Researcher: One acidic side chain, a glutamate, stands out in a target site made mostly of greasy and uncharged polar residues. The target is a TNase-like domain-containing protein, and the binder is a nanobody.

Target sequence: MYTYNAQIVDVYDGDTVTAIVDLGFHVQIEIKLRLLGINTPEINSTDSAKAKMARDYLRKLTLNQKVEIQTFKDKAEKYGRYLAIIYIKDQYGNKENVNQMMLNSGYAKEYL

Starting nanobody: EVQLVESGGGLVQAGGSLRLSCVASGITLSTFLNAWYRQPPGNERDWVATIGRSSTKYADSVKGRFTVSRDNAKNTLYLQMNSLEPEDTATYYCWDFNYPIWGQGTLVTVSS

Folding the sequences together gives this model.
Amino acid sequence: MYTYNAQIVDVYDGDTVTAIVDLGFHVQIEIKLRLLGINTPEINSTDSAKAKMARDYLRKLTLNQKVEIQTFKDKAEKYGRYLAIIYIKDQYGNKENVNQMMLNSGYAKEYL
Amino acid sequence: EVQLVESGGGLVQAGGSLRLSCVASGITLSTFLNAWYRQPPGNERDWVATIGRSSTKYADSVKGRFTVSRDNAKNTLYLQMNSLEPEDTATYYCWDFNYPIWGQGTLVTVSS
């Protein structure tokens, strides 16, 4: 498990984002991340209106923002996709867990 | 100061049992996700078990032998480890969904 500074550059749906991750030494990578512990409706499903609401909320919180991320190997993936928890700072400097905010909003459901 | 303090480790013979505890201070443990990880000597930290609001999940190597639980009133996460094997030898760490910190861990040594 590792912690990085990153910038969210795309939000595909309510649980999938693209980030530019700072690895230090002027090295950055662009990587797709799945939000750990949550699930949202698929954009192309029969529940697309709900999916778009979840996506738009996540965009409001994270898009084009500098964030801190915690990354994890996806235990279900043979070749390892990355899961992440995204942290943002509120106006008082307090760190806030975006994955938890998605759950609290009702747009996302628990997913182990 | 925010801390996660693991305890309950020790030396045990194969086939034995141990109960690990993780007490959080300075924060309240998440009511959503908590987990145990372990780091075998000379190896990377591996996932062991996760407890969510209504469900649990285990690594295949410990399924049926280990049980994760928590007591929110005591702000404590537990790992009951039964039928211990030498490959369970590791330093065990607890993890909280909202706070990306590691404690010192608790060493479990399983002798053959």

Researcher: That glutamate is Glu110, near the end of the target chain. What should I know before asking about mutations near it?

Modeller: Everything here is computed, not measured: the structures are models, and the binding outcomes are predictions from a model's score of the interface. Whether any design really binds is unknown. Numbering runs sequentially along each chain, not by an antibody scheme.

Researcher: Start with Arg53 in the binder's CDR2, whose backbone hydrogen-bonds to Glu110. Is binding lost with p.Arg53Asn?

Modeller: No, it is predicted to be preserved, at about the same level. Asn53 keeps the backbone hydrogen bond to target Glu110 and adds one from its side chain. That new bond may make up for the lost positive charge, which forms no salt bridge in the starting model. The starting design remains the best design so far.

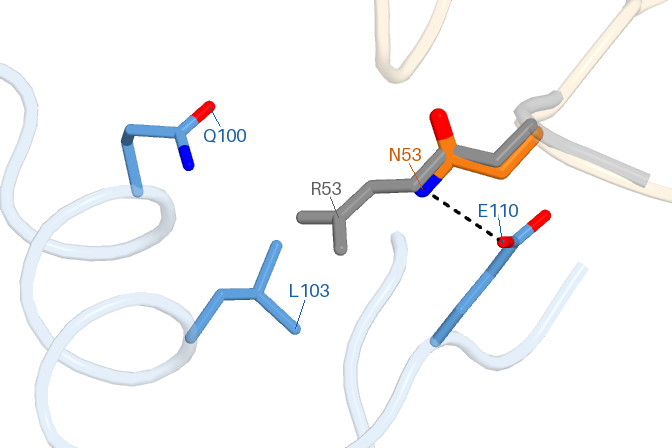
Close-up of p.Arg53Asn, with the old side chain in gray, the new one in orange and target residues Gln100, Leu103 and Glu110 in blue. Here and below, any dashes link polar atoms that lie close in one sampled model; the text counts only contacts that most of the models share.

Researcher: Thr50, also in CDR2, has only a light contact with target Leu112. What does p.Thr50Phe do to the strength of the complex?

Modeller: Nothing notable, by the prediction. Phe50 finds no steady partner on the target, so its extra greasy surface probably goes unused. Elsewhere, binder Phe97 stops packing against target Leu36. Thr50 stays.

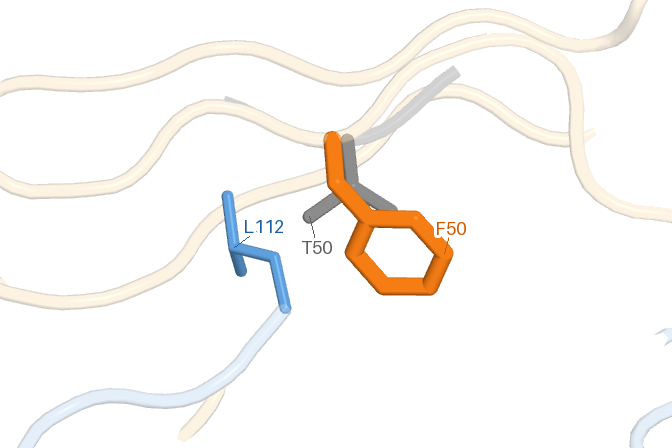
Close-up of p.Thr50Phe near target residue Leu112.

Researcher: Phe97 sits in the middle of CDR3. Does the p.Phe97Lys variant still hold onto the target as well as before?

Modeller: No, it is predicted to hold on far less well. Phe97 lies against target Leu36, Ile85, Asn97, Asn99 and Gln100, while its backbone hydrogen-bonds to Tyr87 and Asn97. With Lys97 the model gives no reliable placement, so the new contacts can't be read. A likely reason is that a charged side chain is a poor match for greasy Leu36 and Ile85. Phe97 stays.

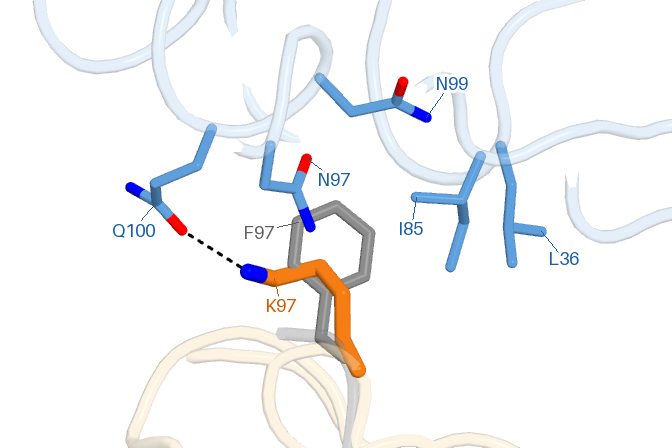
Close-up of p.Phe97Lys with target residues Leu36, Ile85, Asn97, Asn99 and Gln100.

Researcher: Lys57, in CDR2, packs on target Leu112, and its side chain hydrogen-bonds to that residue's backbone. Is binding lost with p.Lys57Arg?

Modeller: No, the prediction has it preserved. Arg57 makes both of the same contacts, as might be expected from another long, positively charged side chain. Phe97 loses its backbone hydrogen bond to target Tyr87, with no notable effect overall. Lys57 is kept.

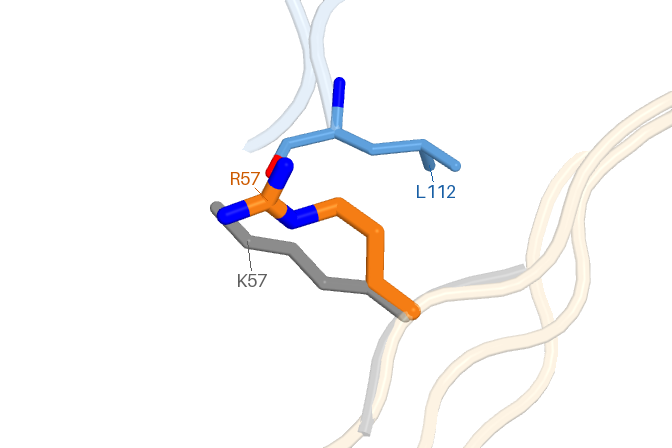
Close-up of p.Lys57Arg beside target residue Leu112.

Researcher: Ser54, in the same loop, has no steady contact with the target. What does p.Ser54Glu do to the strength of the complex?

Modeller: Nothing notable is predicted. Glu54 comes only lightly into contact with target Glu110. Two negative charges should repel, but so slight a contact may cost little. The best design so far keeps Ser54.

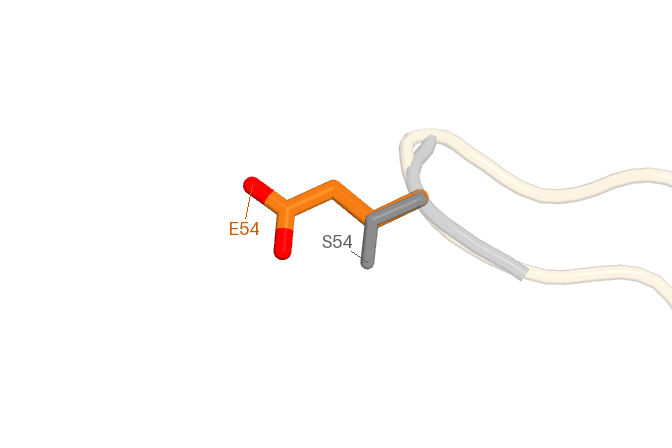
Close-up of p.Ser54Glu, with no target residue close enough to be drawn.

Researcher: Its neighbour Ser55 lightly touches target Glu110 and Leu112. Does the p.Ser55Ala variant still hold onto the target as well as before?

Modeller: Yes, just as well, according to the model. Ala55 keeps the light touch on Leu112 and loses the one on Glu110. The serine hydroxyl therefore seems to contribute little in this design. Ser55 stays.

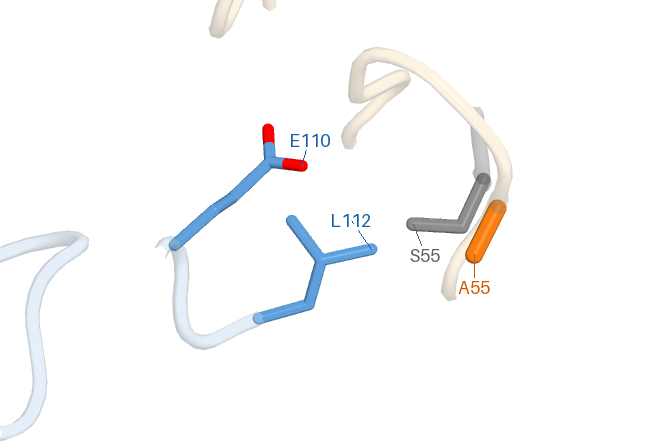
Close-up of p.Ser55Ala with target residues Glu110 and Leu112.

Researcher: Now two CDR3 mutations together. Asn98 hydrogen-bonds to target Asn97 through its side chain, and Tyr99 lightly touches target Tyr87. Is binding lost with p.Asn98Thr/p.Tyr99Met?

Modeller: No, it is predicted to be gained, by a clear margin. Thr98 only grazes target Tyr87 and Asn97, while the backbone of Met99 picks up a hydrogen bond to target Lys95. Other contacts disappear: Leu33 with Leu112, and Phe97 with Leu36 and with Tyr87. The contacts don't plainly explain the gain, and neither mutation can be credited alone. Both are carried forward in the new best design so far.

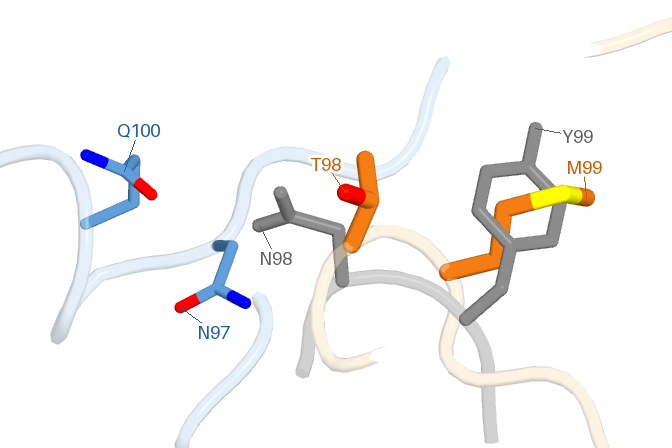
Close-up of p.Asn98Thr/p.Tyr99Met with target residues Asn97 and Gln100.

Researcher: Back to Phe97, on that new background. What does p.Phe97Leu do to the strength of the complex?

Modeller: It weakens it, the model predicts. Leu97 still packs on target Ile85 and Gln100 and keeps its backbone hydrogen bond to Asn97, but no longer packs on Asn97 or Asn99. Meanwhile Phe32 trades Gly37 for Gln100, and Leu33 gains packing on Gly37 and Glu110. With losses and gains so mixed, the contacts don't settle why it is worse. Phe97 stays.

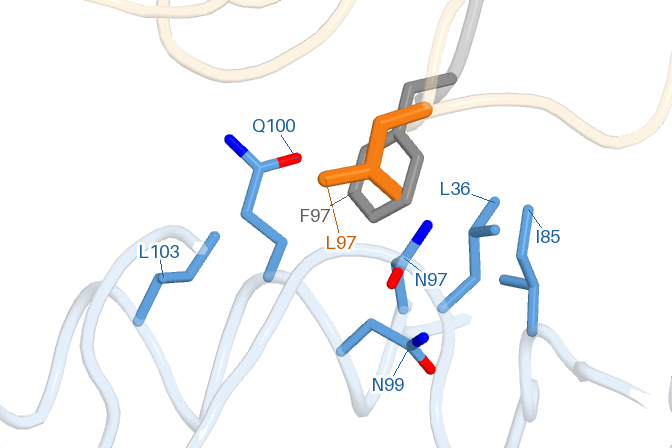
Close-up of p.Phe97Leu with target residues Leu36, Ile85, Asn97, Asn99, Gln100 and Leu103.

Researcher: In this background Ser54 does hydrogen-bond to target Glu110. Does the p.Ser54Lys variant still hold onto the target as well as before?

Modeller: Yes, about as well, by prediction. Lys54 only brushes Glu110. Its positive charge should suit that acid, yet no salt bridge appears in the model, which may be why nothing is gained. The backbone of Thr98 adds a hydrogen bond to target Asn97. Ser54 remains.

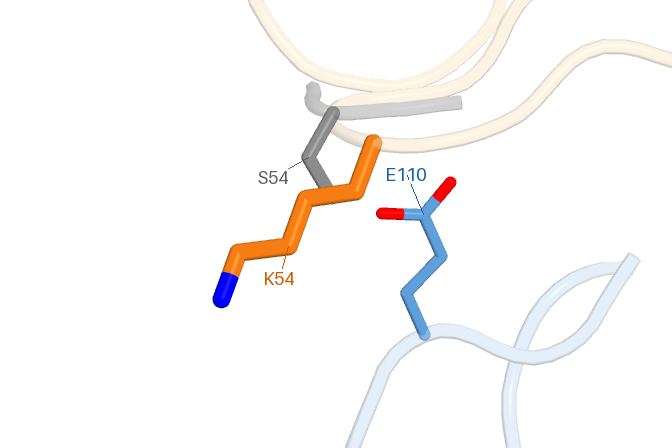
Close-up of p.Ser54Lys near target residue Glu110.

Researcher: Met99 came in as one of a pair. Is binding lost with p.Met99Gln?

Modeller: No, it is expected to be preserved. Gln99 gives up the backbone hydrogen bond to target Lys95 and only lightly touches Tyr87 and Lys95. A greasy side chain is apparently not essential here, since a polar one does as well. Met99 stays in the best design so far.

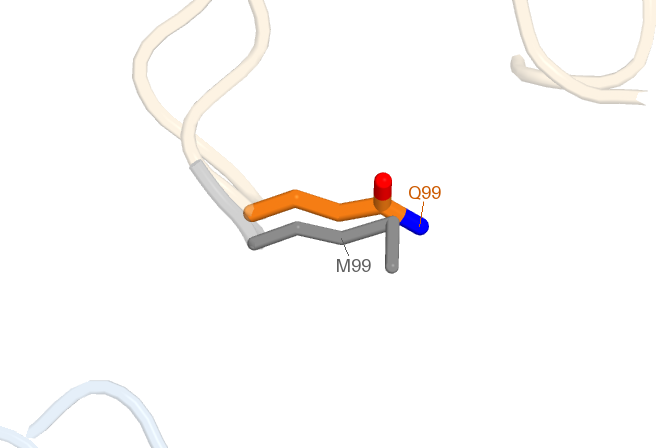
Close-up of p.Met99Gln, with no target residue close enough to be drawn.

Researcher: Thr56, in CDR2, grazes target Leu112. What does p.Thr56Ile do to the strength of the complex?

Modeller: Nothing notable, in the prediction. Ile56 touches Leu112 just as lightly, so its greasier side chain seems to go unused. Thr50 now packs on Leu112, and the backbone of Ser54 hydrogen-bonds to Glu110, without a visible benefit overall. Thr56 is retained.

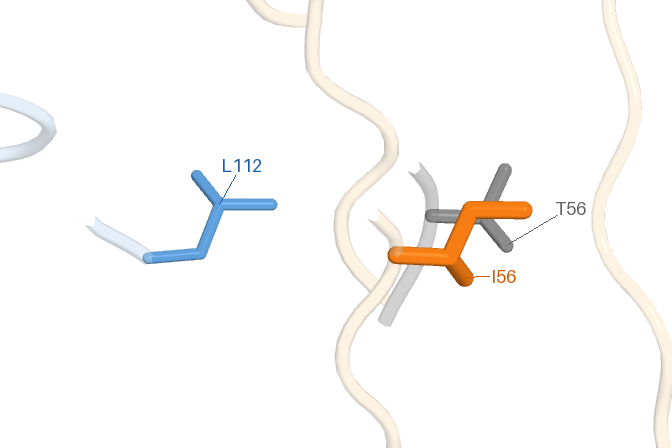
Close-up of p.Thr56Ile beside target residue Leu112.

Researcher: Gly52, in CDR2, lies lightly against target Glu110 and Leu112. Does the p.Gly52His variant still hold onto the target as well as before?

Modeller: No, it is predicted to hold on less well. His52 packs on Leu112, but Lys57 loses both its contacts there. Arg53 swaps its backbone hydrogen bond to Glu110 for a salt bridge, Leu33 packs on Leu112, and Trp95 hydrogen-bonds to target Gln70. The larger side chain may be crowding out Lys57. Gly52 stays.

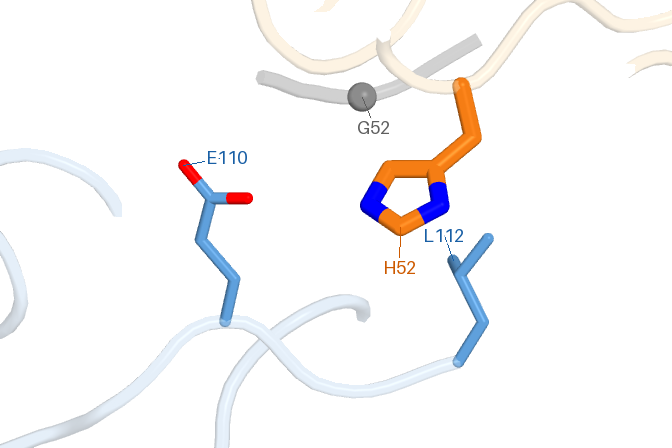
Close-up of p.Gly52His with target residues Glu110 and Leu112.

Researcher: Next, a pair of aromatics. Phe32, in CDR1, packs on target Gly37, Ile38, Leu103 and Glu110, and Phe97 is by now familiar. Is binding lost with p.Phe32Asn/p.Phe97Tyr?

Modeller: Yes, binding is predicted to decline. Asn32 keeps just a light touch on target Gln100. Tyr97 holds most of the old packing, though not on Asn99, and adds hydrogen bonds to Tyr87 and Gln100. Losing the aromatic ring at 32 may be part of the cost, but the two changes can't be separated. Neither is carried forward.

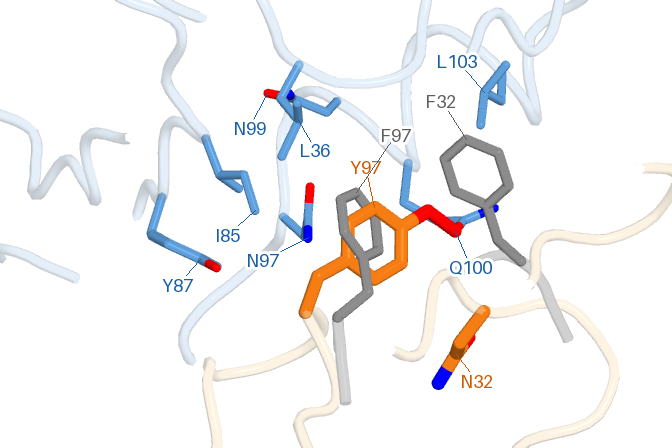
Close-up of p.Phe32Asn/p.Phe97Tyr with target residues Leu36, Ile85, Tyr87, Asn97, Asn99, Gln100 and Leu103.

Researcher: Ser30, in CDR1, has no steady target contact. What does p.Ser30Ile/p.Ser55Thr do to the strength of the complex?

Modeller: It weakens it, by prediction. Ile30 still makes no steady contact, while Thr55 packs on target Leu112. Leu33 also packs there, and the backbone of Thr98 hydrogen-bonds to Asn97. More contacts with a worse outcome means the contacts don't explain it, and neither mutation can be blamed alone. Both serines stay.

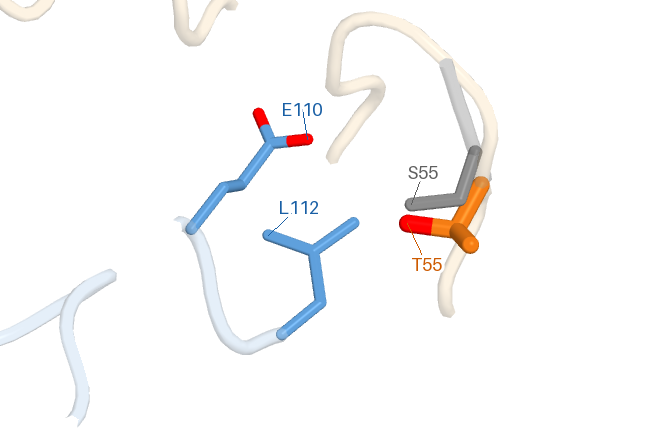
Close-up of the p.Ser55Thr part of the pair, with target residues Glu110 and Leu112.

Researcher: Gly52 once more. Does the p.Gly52Glu variant still hold onto the target as well as before?

Modeller: No, it is predicted to hold on far less well. The model finds no dependable placement for Glu52, so there are no new contacts to compare. Besides its bulk, Glu52 brings a negative charge close to target Glu110, and repulsion is a plausible reason. Gly52 is kept.

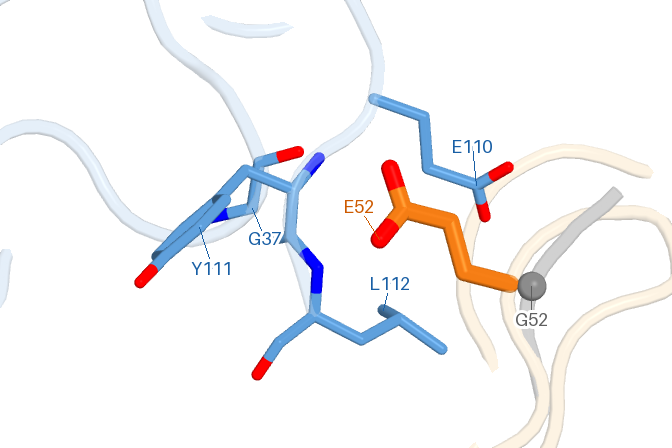
Close-up of p.Gly52Glu, laid onto the earlier design's pose, with target residues Gly37, Glu110, Tyr111 and Leu112.

Researcher: And Ser30 by itself: is binding lost with p.Ser30Gly?

Modeller: No, it is predicted to be gained, clearly. Residue 30 touches nothing steadily before or after, so any effect must be indirect. Next door, Thr31 gains hydrogen bonds to target Gln100 from both backbone and side chain. Phe32 packs on Asn97 but leaves Gly37 and Glu110, and Trp95 leaves Ile85. Removing the side chain may let CDR1 settle differently. Gly30 joins the best design so far.

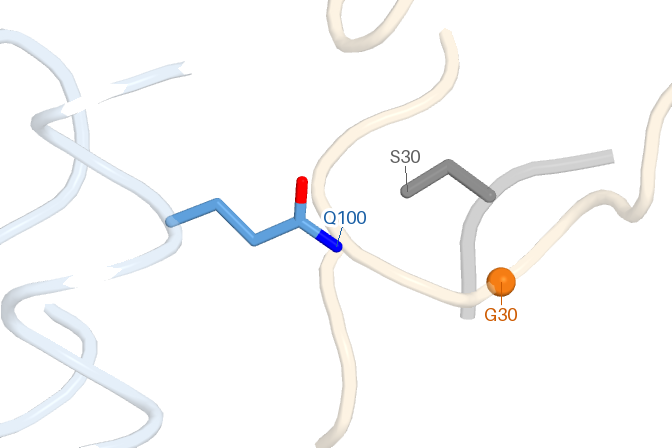
Close-up of p.Ser30Gly near target residue Gln100.

Researcher: On this background Phe97 packs on target Leu36, Phe72 and Ile85, with backbone hydrogen bonds to Tyr87 and Asn97. What does p.Phe97Gly do to the strength of the complex?

Modeller: It strengthens it, by a large predicted margin. Gly97 gives up the packing but keeps both backbone hydrogen bonds. Trp95 now packs on Phe72 and Ile85, and the backbone of Thr98 bonds to Asn97, while Leu33 loses Leu112 and Trp95 loses Met1. Perhaps removing the bulky ring makes room for Trp95. Gly97 is carried forward.

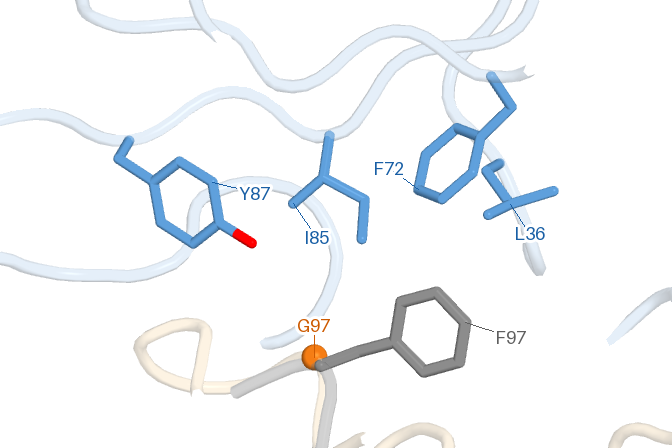
Close-up of p.Phe97Gly with target residues Leu36, Phe72, Ile85 and Tyr87.

Researcher: Which design stands as the overall best?

Modeller: This last one, carrying p.Ser30Gly/p.Phe97Gly/p.Asn98Thr/p.Tyr99Met. It is predicted to bind far better than the starting design, and the model is confident of its interface.

Final nanobody: EVQLVESGGGLVQAGGSLRLSCVASGITLGTFLNAWYRQPPGNERDWVATIGRSSTKYADSVKGRFTVSRDNAKNTLYLQMNSLEPEDTATYYCWDGTMPIWGQGTLVTVSS

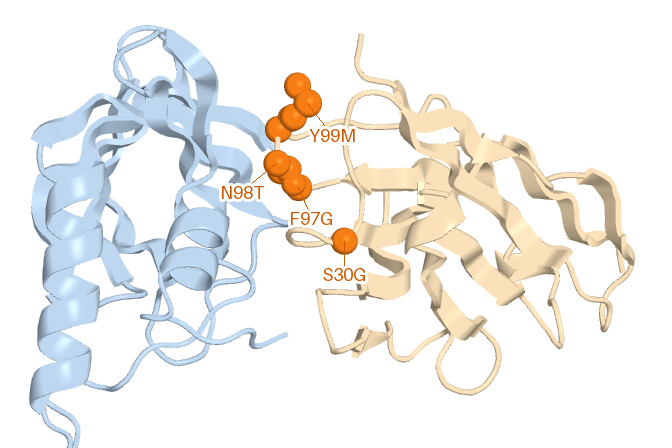
The whole final complex, with the target in pale blue, the binder in pale orange and the side chains that differ from the start as orange spheres.

Researcher: So what does this target want from a binder?

Modeller: The predictions favor a CDR3 that works largely through its backbone. Residues 97, 98 and 99 hydrogen-bond along target Tyr87, Asn97 and Lys95, with Trp95 packing on Phe72 and Ile85. At 97, glycine is favored; lysine does far worse, leucine does worse, and tyrosine was tried only alongside another change.

Researcher: And the other loops?

Modeller: In CDR1, Thr31 bonds to Gln100, and aromatic Phe32 packs across Ile85, Asn97, Asn99, Gln100 and Leu103. Replacing Phe32 looks risky, though that rests on a paired design. Glycine suits position 30. In CDR2, a long, positively charged side chain at 57 reaches Leu112, and Lys or Arg will do. Arg53, Ser54 and Ser55 hydrogen-bond to Glu110, but the single swaps tried there change little. Position 52 should stay glycine: histidine is worse and glutamate far worse, so avoid bulk there, and especially negative charge beside Glu110.